# Tuning a minibinder against a Streptomyces HNH endonuclease

The target is an HNH endonuclease family protein from an unclassified Streptomyces, possibly a single domain of it. The binding site is largely helical, with neighboring loops and the target's C-terminal end completing the surface.

Target sequence: MTGYSREKFTHWIGQGDSCDTCEVVLERAGKDVKRDAACKAVSGTWVSVYDGVTVTDAAKLDIDHMVPLANAWRPGTGSWTAERRKEFANDLTRPQLLAVSAATNRAKGDQGPEDWQPPAKGCRCTYATAWTNVKSTYQLTVTEAEKKKLTEMLETCS

The starting binder has 65 residues, forming three helices with a loop at each end: HPESPFGFDPDDFDDKHDLYIYKQIMKQMEDNPGNIVEIIKNLDDDGLKILRKFMKKMLEKMPIP

Predicted structure:
């Protein structure tokens, strides 16, 4: 992956009130979330998106990029400006930033739907919907294998 | 969301009722980006079928490298 590095996608940027993007997403994703003066979540309840597990320790959560940064490089982000990559990495409007268990996020890694699917079967419709929404919003290309798996997972929307 | 990338325009869809439901789902997702799991779980059978139909159509239009 020539030219790719995580640093090409500036994150997490300041979002006001001493909070960065990651802290904003973590707060909105949980229930009864309390934060300290540095905006760090110190208590709350979250349901991890990809495995459906209830988590009460924020240290066991990651804020995942639905379409991973490394995965998005070849489909188009490699030719973008740094500002557009920053928008992609910090998007608070599209379903790009989700709270998930750190263990399941590690298993996902930079994999796309052709190689990895969320372990919660009830999440597959959501995952395919969010992946398609993010890629179409940002005009990123999809492979044949990727299309095939996304189509299969969309069948679970029933 | 009045327009989709890659020339997909939901307003070109023939069934006006399905289009209205699709737009309501997309607006819920845009207004509540942290709640996509709950939004989809709370759709009834018709909402899920409409979501599936529109997402598959959008996916069909997306370019392959």
């Amino acid at each position: 992956m020539t030219g790719y590095s995580r640093e090409k996608f500036t994150h997490w940027i300041g979002q006001g009130d001493s909070c960065d993007t990651c802290e904003v997403v973590l707060e909105r994703a949980g229930k009864d979330v309390k934060r300290d003066a540095a905006c760090k979540a110190v208590s709350g309840t979250w349901v991890s998106v990809y495995d459906g597990v209830t988590v009460t320790d924020a240290a066991k959560l990651d804020i995942d990029h639905m379409v991973p940064l490394a995965n998005a490089w070849r489909p188009g982000t490699g030719s973008w400006t740094a500002e557009r990559r920053k928008e992609f990495a910090n998007d608070l409007t599209r379903p790009q930033l989700l709270a998930v268990s750190a263990a399941t996020n590690r298993a996902k890694g930079d994999q796309g739907p052709e190689d990895w699917q969320p372990p919660a079967k009830g999440c597959r419709c959501t995952y395919a919907t969010a992946w398609t929404n993010v890629k179409s919003t940002y005009q990123l290309t999809v492979t044949e294998a990727e299309k095939k798996k996304l189509t299969e997972m969309l069948e679970t929307c029933s | 969301h009045p327009e989709s990338p890659f020339g997909f325009d939901p307003d070109d869809f023939d069934d006006k009722h399905d289009l209205y439901i699709y737009k309501q789902i997309m607006k819920q997702m845009e207004d509540n980006p942290g709640n996509i799991v709950e939004i989809i779980k709370n759709l009834d059978d018709d909402g899920l079928k409409i979501l599936r139909k529109f997402m598959k159509k959008m996916l069909e239009k997306m370019p392959i490298p």

All structures here are modeled, so every effect on binding is a prediction rather than a measurement. Each mutant is compared with the reference, the best design so far, and its swaps are carried forward only if it becomes the new reference. Swaps are always in the binder.

## Helix 3 and its surroundings

Leu48Met changes a helix 3 residue that rests against target Cys157 and Ser158. The model finds the mutant about as likely to bind as the starting design, which remains the reference. Methionine keeps both contacts, suggesting that either greasy side chain serves here.

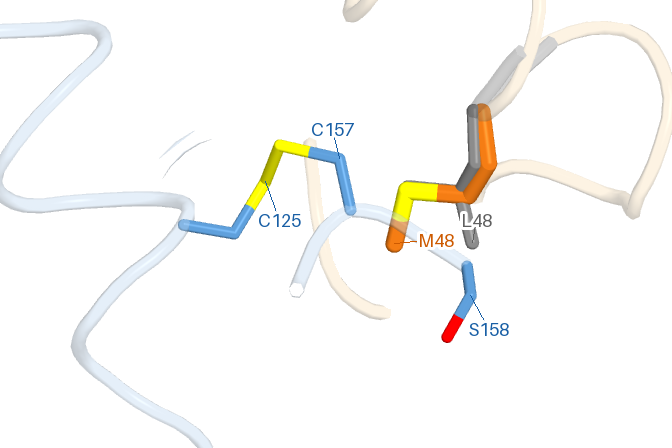
Leu48Met near target Cys157 and Ser158, with the old side chain gray, the new one orange and target residues blue. These views use one predicted model apiece and draw its polar contacts as dashes; the description keeps to bonds found in a majority of the models.

Arg52Lys/Leu59Lys alters two more helix 3 positions. Arg52 lies on target Leu154 and Glu155 and hydrogen bonds to the Cys157 backbone, while Leu59 nestles among target Thr132, Lys147, Leu150 and Thr151. By the model, this mutant is far less likely to bind. Lys52 trades the Cys157 bond for polar links to target Glu155 and Ser158, and Lys59 loses Thr132 and a backbone bond to Lys147. Placing a charge beside target Leu150 and Lys147 may be costly, though either swap could be responsible.

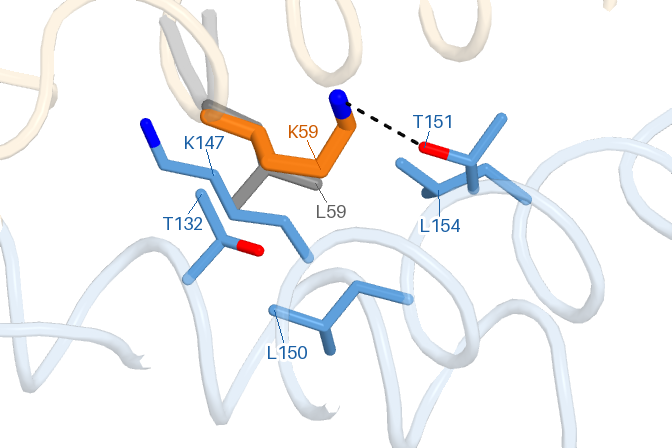
Leu59Lys with target Thr132, Lys147, Leu150 and Thr151.

Pro63Ala lies in the binder's C-terminal tail, where proline makes a backbone hydrogen bond with target Val142. The predicted chance of binding hardly moves, and the reference stays. Alanine only grazes the target, but binder Glu60 gains a salt bridge to target Lys147, which may offset the lost bond.

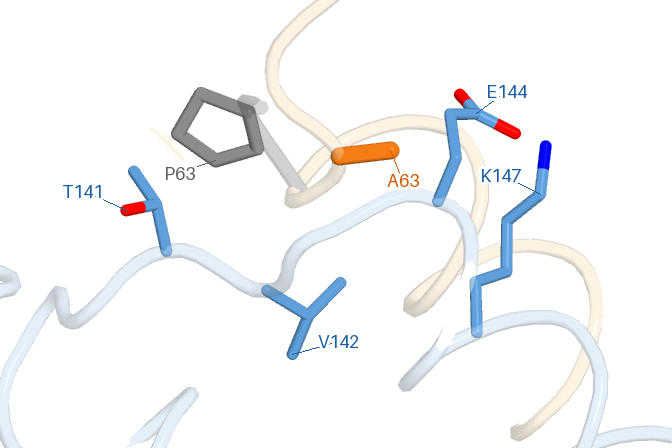
Pro63Ala beside target Thr141, Val142, Glu144 and Lys147.

Met26Phe/Lys49His changes a helix 1 residue that skims target Asn133 and a helix 3 residue that skims target Cys157. The mutant is modeled as no more or less likely to bind, and is not kept. Both new side chains remain on the fringe, which probably explains the indifference.

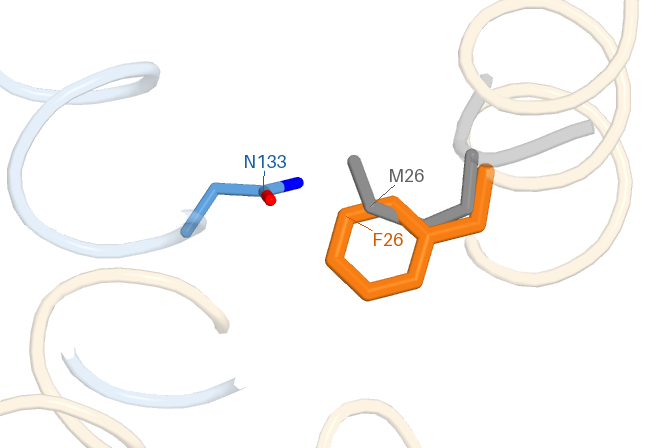
Met26Phe near target Asn133.

Arg52His changes, on its own, the arginine that reaches the backbone of target Cys157. The model rates the mutant less likely to bind. Histidine still lies on target Leu154 and Glu155 and hydrogen bonds to the latter, but the Cys157 bond is gone. Arginine's long reach and hydrogen-bonding tip seem to matter.

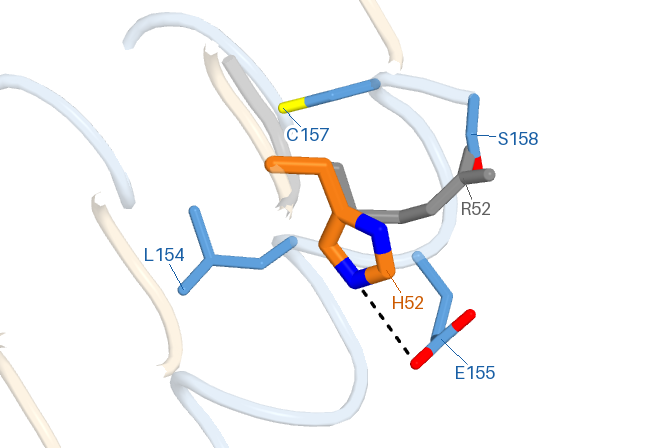
Arg52His with target Leu154, Glu155 and Cys157.

## Helix 1, the tail and the middle of the site

Met29Ile/Ile64Asn pairs a helix 1 residue touching target Thr129 with a tail residue lying against target Glu144 and Lys147. This mutant is more likely to bind, by the model, and becomes the reference. Ile29 now sits on target Pro95, and nearby binder Pro33 adds contacts with target Arg94 and Pro95. Asn64 hydrogen bonds to both Glu144 and Lys147, plausibly because an amide suits charged neighbors better than a hydrocarbon does. Neither swap can be credited alone.

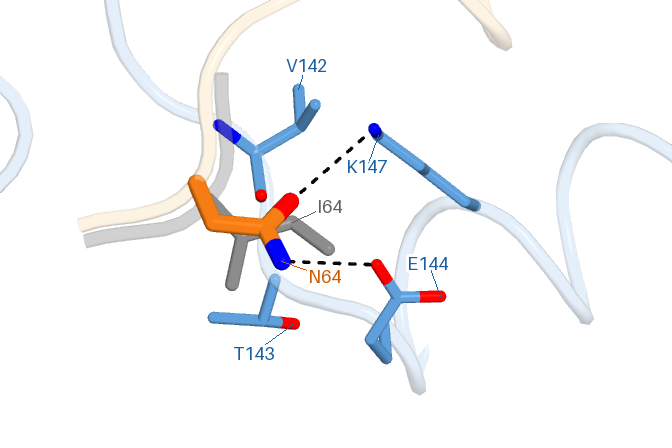
Ile64Asn beside target Glu144 and Lys147.

Met55Tyr sits midway along helix 3, where methionine contacts target Thr129, Thr132 and Leu154. The model judges the mutant more likely to bind, so the reference now carries Ile29, Tyr55 and Asn64. Tyrosine keeps those contacts and adds packing and a hydrogen bond with target Asn133. A ring with a polar tip appears well matched to this partly greasy, partly polar patch. Farther off, binder Ser4 and Phe6 gain backbone hydrogen bonds to target Gln139 and Ser136, respectively, while Asn64 lets go of target Lys147.

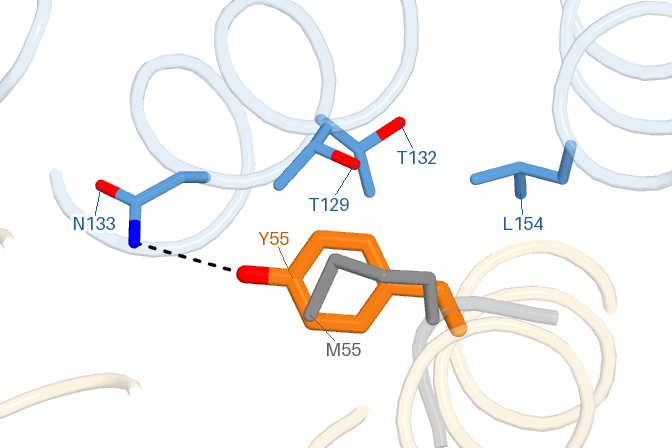
Met55Tyr among target Thr129, Thr132, Asn133 and Leu154.

## The loops and the ends of helix 3

Gly34His/Met62Leu changes two loop residues. Gly34, between helices 1 and 2, brushes target Arg28, Ala29 and Leu98, while Met62 lies on target Lys135, Ser136 and Val142. Binding becomes much less likely in the model. Leu62 preserves methionine's contacts, whereas His34 presses on Arg28 and forms a backbone bond with target Thr93. The bonds from the binder's N-terminal loop, at Ser4 and Phe6, disappear. This mutant alone cannot show which swap is to blame.

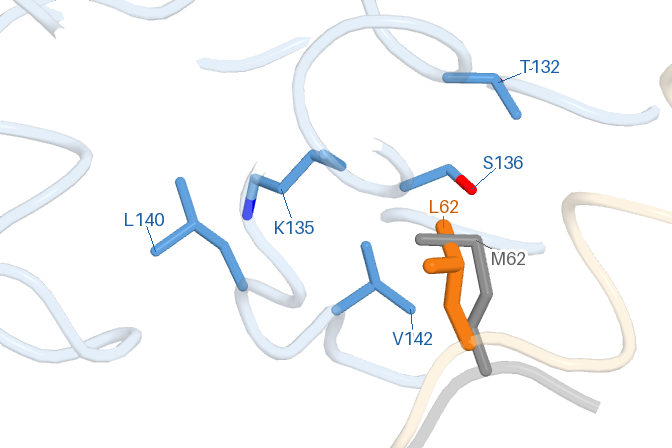
Met62Leu with target Lys135, Ser136 and Val142.

Gly34His by itself replaces the glycine near target Arg28, leaving Met62 in place. It too is far less likely to bind, by the model. Histidine again meets Arg28, and the N-terminal loop loses part of its hold. This swap is enough to explain the previous drop, perhaps because the turn needs glycine's small size or unusual backbone freedom.

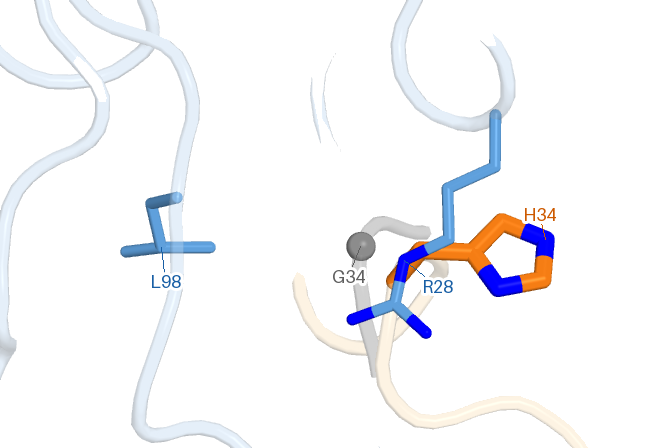
Gly34His near target Arg28 and Leu98.

Leu48Lys returns to the leucine on target Cys157 and Ser158. The model makes this mutant less likely to bind. Lysine keeps only Cys157, and since methionine was tolerated, the spot seems to prefer an uncharged, greasy side chain. The N-terminal loop bonds vanish here too. Their loss after such a distant swap suggests they are fragile, so it says little about local chemistry.

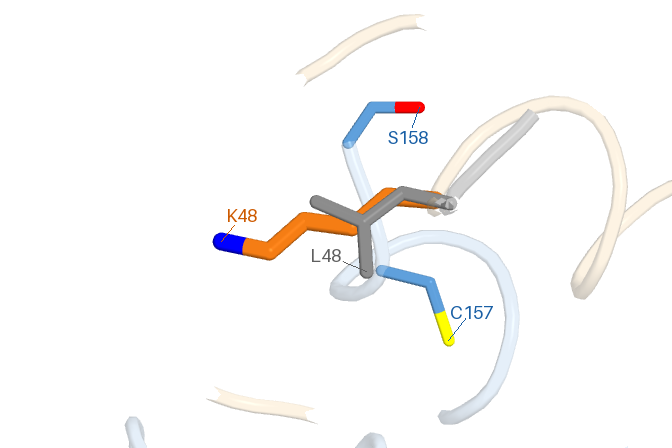
Leu48Lys beside target Cys157 and Ser158.

Phe6Val/Pro63Phe alters both ends of the binder. Phe6 lies on target Gln139 and Leu140, and Pro63 bonds through its backbone to target Val142. The predicted likelihood of binding falls sharply. Val6 keeps its backbone bonds but loses Leu140. Phe63 leans on target Thr143, Glu144 and Lys147, and the tail's bonds to Val142 and Lys147 break. Because alanine at 63 was tolerated, added bulk there or lost bulk at 6 is a better guess than the missing proline.

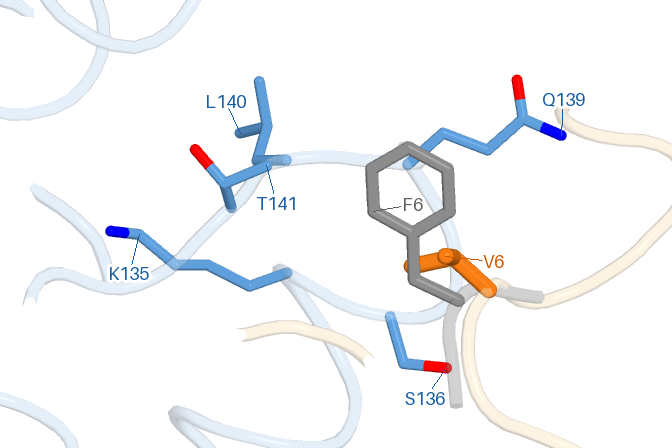
Phe6Val with target Ser136, Gln139 and Leu140.

Lys56Gly removes a helix 3 side chain that lies along target Thr151 and Leu154 and forms a salt bridge with Glu155. The mutant is less likely to bind, the model predicts. Glycine only brushes Leu154. The lost packing and charge pairing probably both count, and glycine also tends to loosen helices.

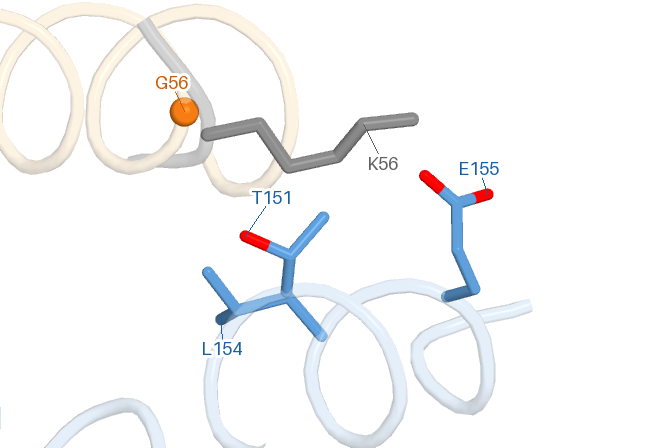
Lys56Gly opposite target Thr151, Leu154 and Glu155.

## Across the helices and the chain ends

Glu30Arg/Leu59Gly changes the helix 1 glutamate that pairs with target Arg94 and the leucine seated on target Thr132 and Leu150. By the model, binding is much less likely. Both new residues make only glancing contact. Arg30 puts a positive charge near a positive partner and Gly59 leaves a greasy patch uncovered, so either could explain the fall.

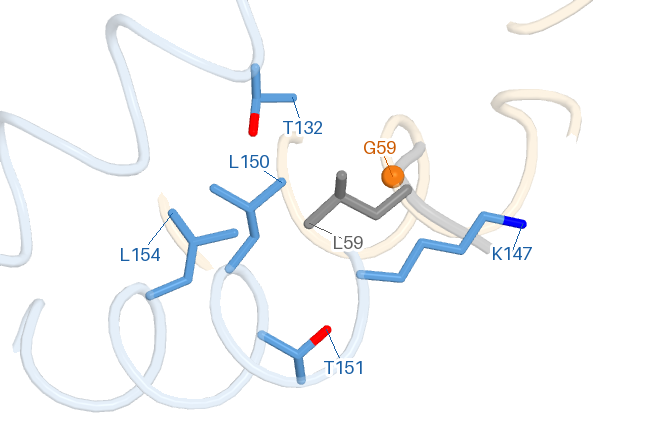
Leu59Gly near target Thr132, Lys147 and Leu150.

Glu3Gln/Leu51Phe changes an N-terminal residue touching target Gln139 and a helix 3 residue touching target Thr129. The model considers this mutant far less likely to bind. Gln3 has no lasting contact, while Phe51 still meets Thr129. The larger ring might disturb how the helices sit, but the contacts give no clear explanation.

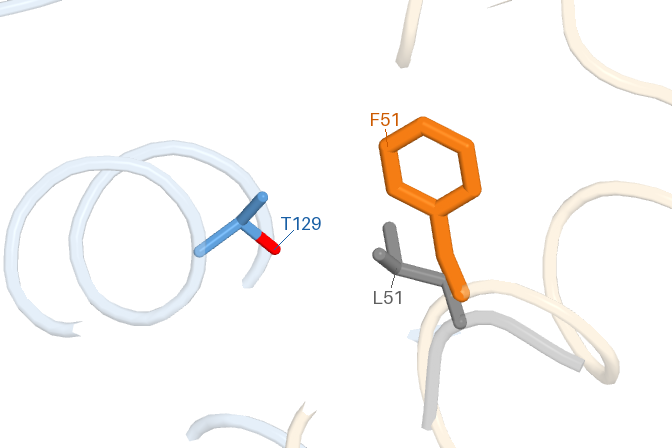
Leu51Phe beside target Thr129.

Leu51Pro/Pro63Leu again replaces the leucine on target Thr129, along with the proline bonded to target Val142. The result is far less likely to bind in the model, and the binder shifts on the target. Pro51 loses contact, and Leu63 rests on target Thr143 and Glu144. Proline inside a helix breaks its hydrogen bonding, making it a natural suspect, although bulk at 63 may contribute.

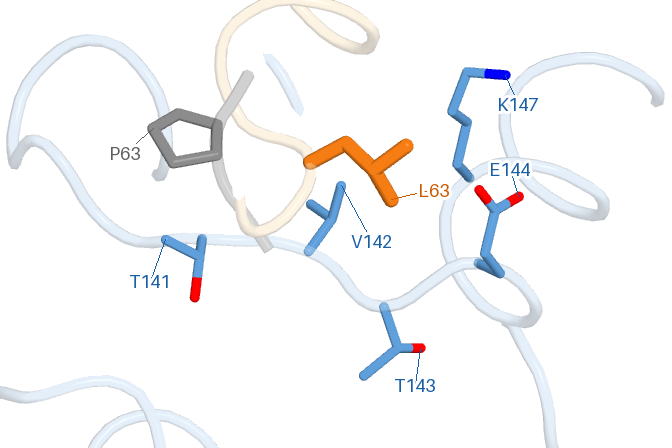
Pro63Leu with target Val142, Thr143 and Glu144.

Ile40Met/Pro65Leu changes a helix 2 residue now just grazing target Cys125, Thr126 and Thr129, and the terminal proline on target Thr141 and Thr143. The modeled chance of binding goes down. Yet Met40 settles onto Thr126 and Thr129, and Leu65, though it leaves Thr141, reaches target Arg74 and bonds to the Val142 backbone. These local contacts do not explain the decline, a reminder that new contacts need not mean a better design.

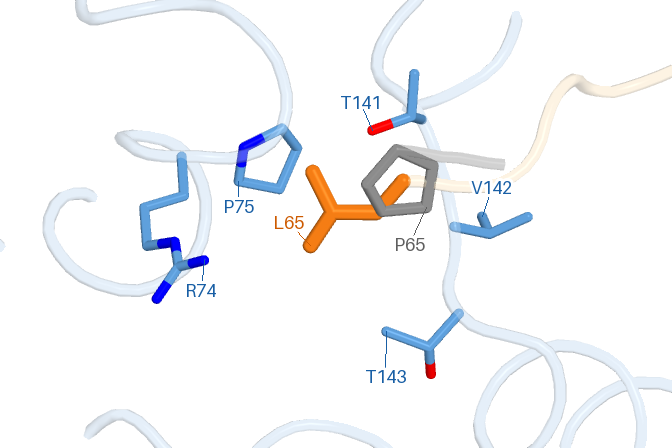
Pro65Leu near target Arg74, Thr141, Val142 and Thr143.

Arg52Tyr/Pro65Ala replaces the arginine bonded to target Cys157 and the proline on target Thr141 and Thr143. This pair is much less likely to bind, according to the model. Ala65 trades its packing for a backbone bond to target Val142. Tyr52 lies on target Leu154 and Glu155 but, like lysine and histidine, misses the Cys157 bond. That pattern supports arginine at 52, without clearing the tail swap.

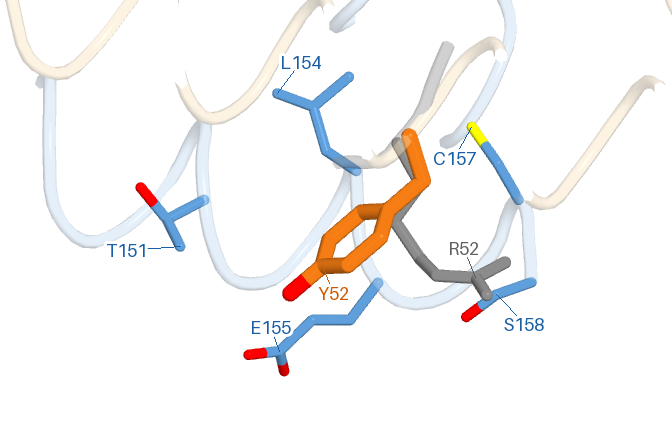
Arg52Tyr with target Leu154, Glu155 and Cys157.

Phe6Leu/Glu30Leu replaces the ring on target Gln139 and Leu140 and the charge paired with target Arg94. The model puts the likelihood of binding far lower. Both leucines scarcely reach the target, and binder Ile29 slips off target Pro95. Each swap removes a distinct anchor, so their shares of the loss cannot be separated.

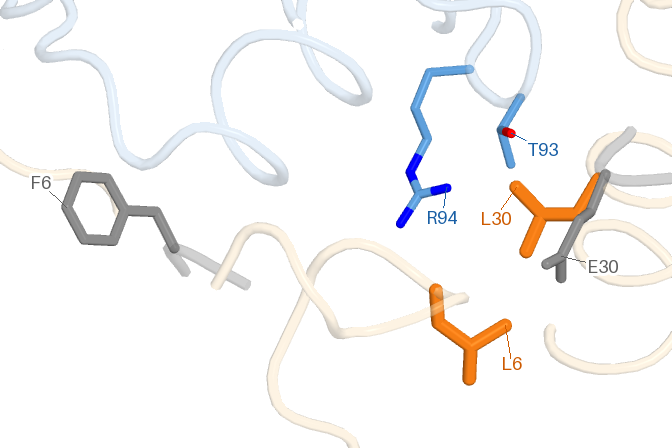
Phe6Leu/Glu30Leu with target Thr93 and Arg94, the old binder laid onto the new pose.

Ile29Phe/Ile40Glu changes the isoleucine on target Pro95 and the one skirting target Cys125, Thr126 and Thr129. By the model, the mutant is far less likely to bind, and it sits differently on the target. Phe29 leaves Pro95 and merely brushes target Asn133, while Glu40 hydrogen bonds to Thr126. An oversized ring or a partly buried charge could be driving the rearrangement.

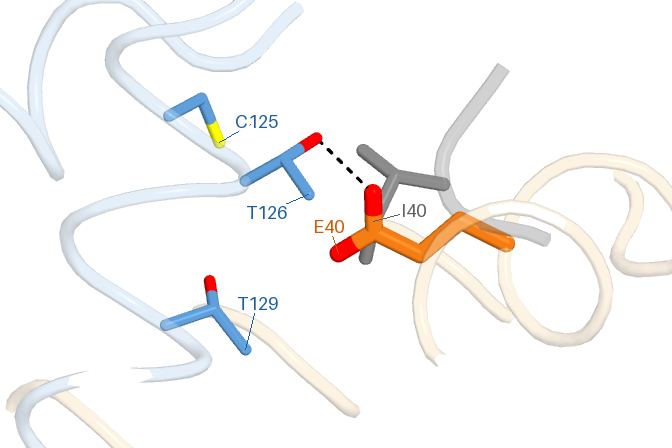
Ile40Glu near target Cys125, Thr126 and Thr129.

## What this target wants from a binder

The best design is Met29Ile/Met55Tyr/Ile64Asn. The model is confident in its interface and finds it more likely to bind than the starting design.

Its sequence is: HPESPFGFDPDDFDDKHDLYIYKQIMKQIEDNPGNIVEIIKNLDDDGLKILRKFYKKMLEKMPNP

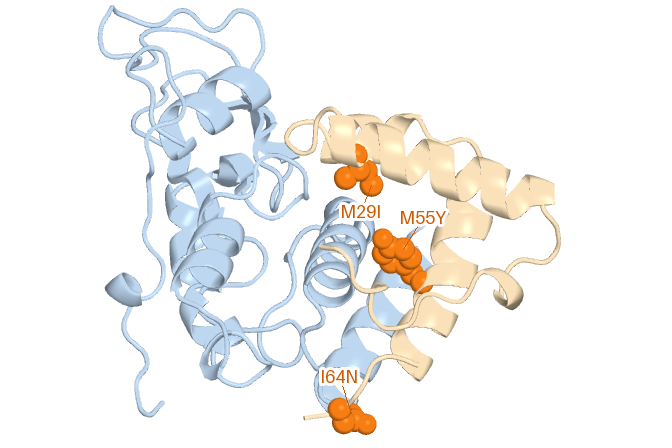
The final complex, with the target pale blue, the binder pale orange and the side chains that differ from the start as orange spheres.

The predictions favor a binder whose helix 3 carries much of the interface. Single swaps give the clearest guidance: tyrosine at 55 to cover target Thr129, Thr132 and Leu154 while bonding to Asn133, arginine at 52 to reach the target's Cys157 backbone, lysine at 56 to pair with target Glu155, and leucine or methionine at 48. Glycine is favored at 34, in the turn.

Paired swaps give more tentative support to binder Leu51 on target Thr129, Leu59 on target Leu150, Phe6 on target Leu140 and Glu30 opposite target Arg94. Binder Ile29 against target Pro95 and Asn64 beside target Glu144 are favored as a pair. Positions 26 and 49 appear permissive, and 63 accepts alanine.

The predictions argue against histidine at 34 or 52, lysine at 48 and glycine at 56. Less certainly, they discourage charges at 40 or 59, bulky residues at 63, proline within helix 3, and any swap that strips away greasy packing or a matched charge.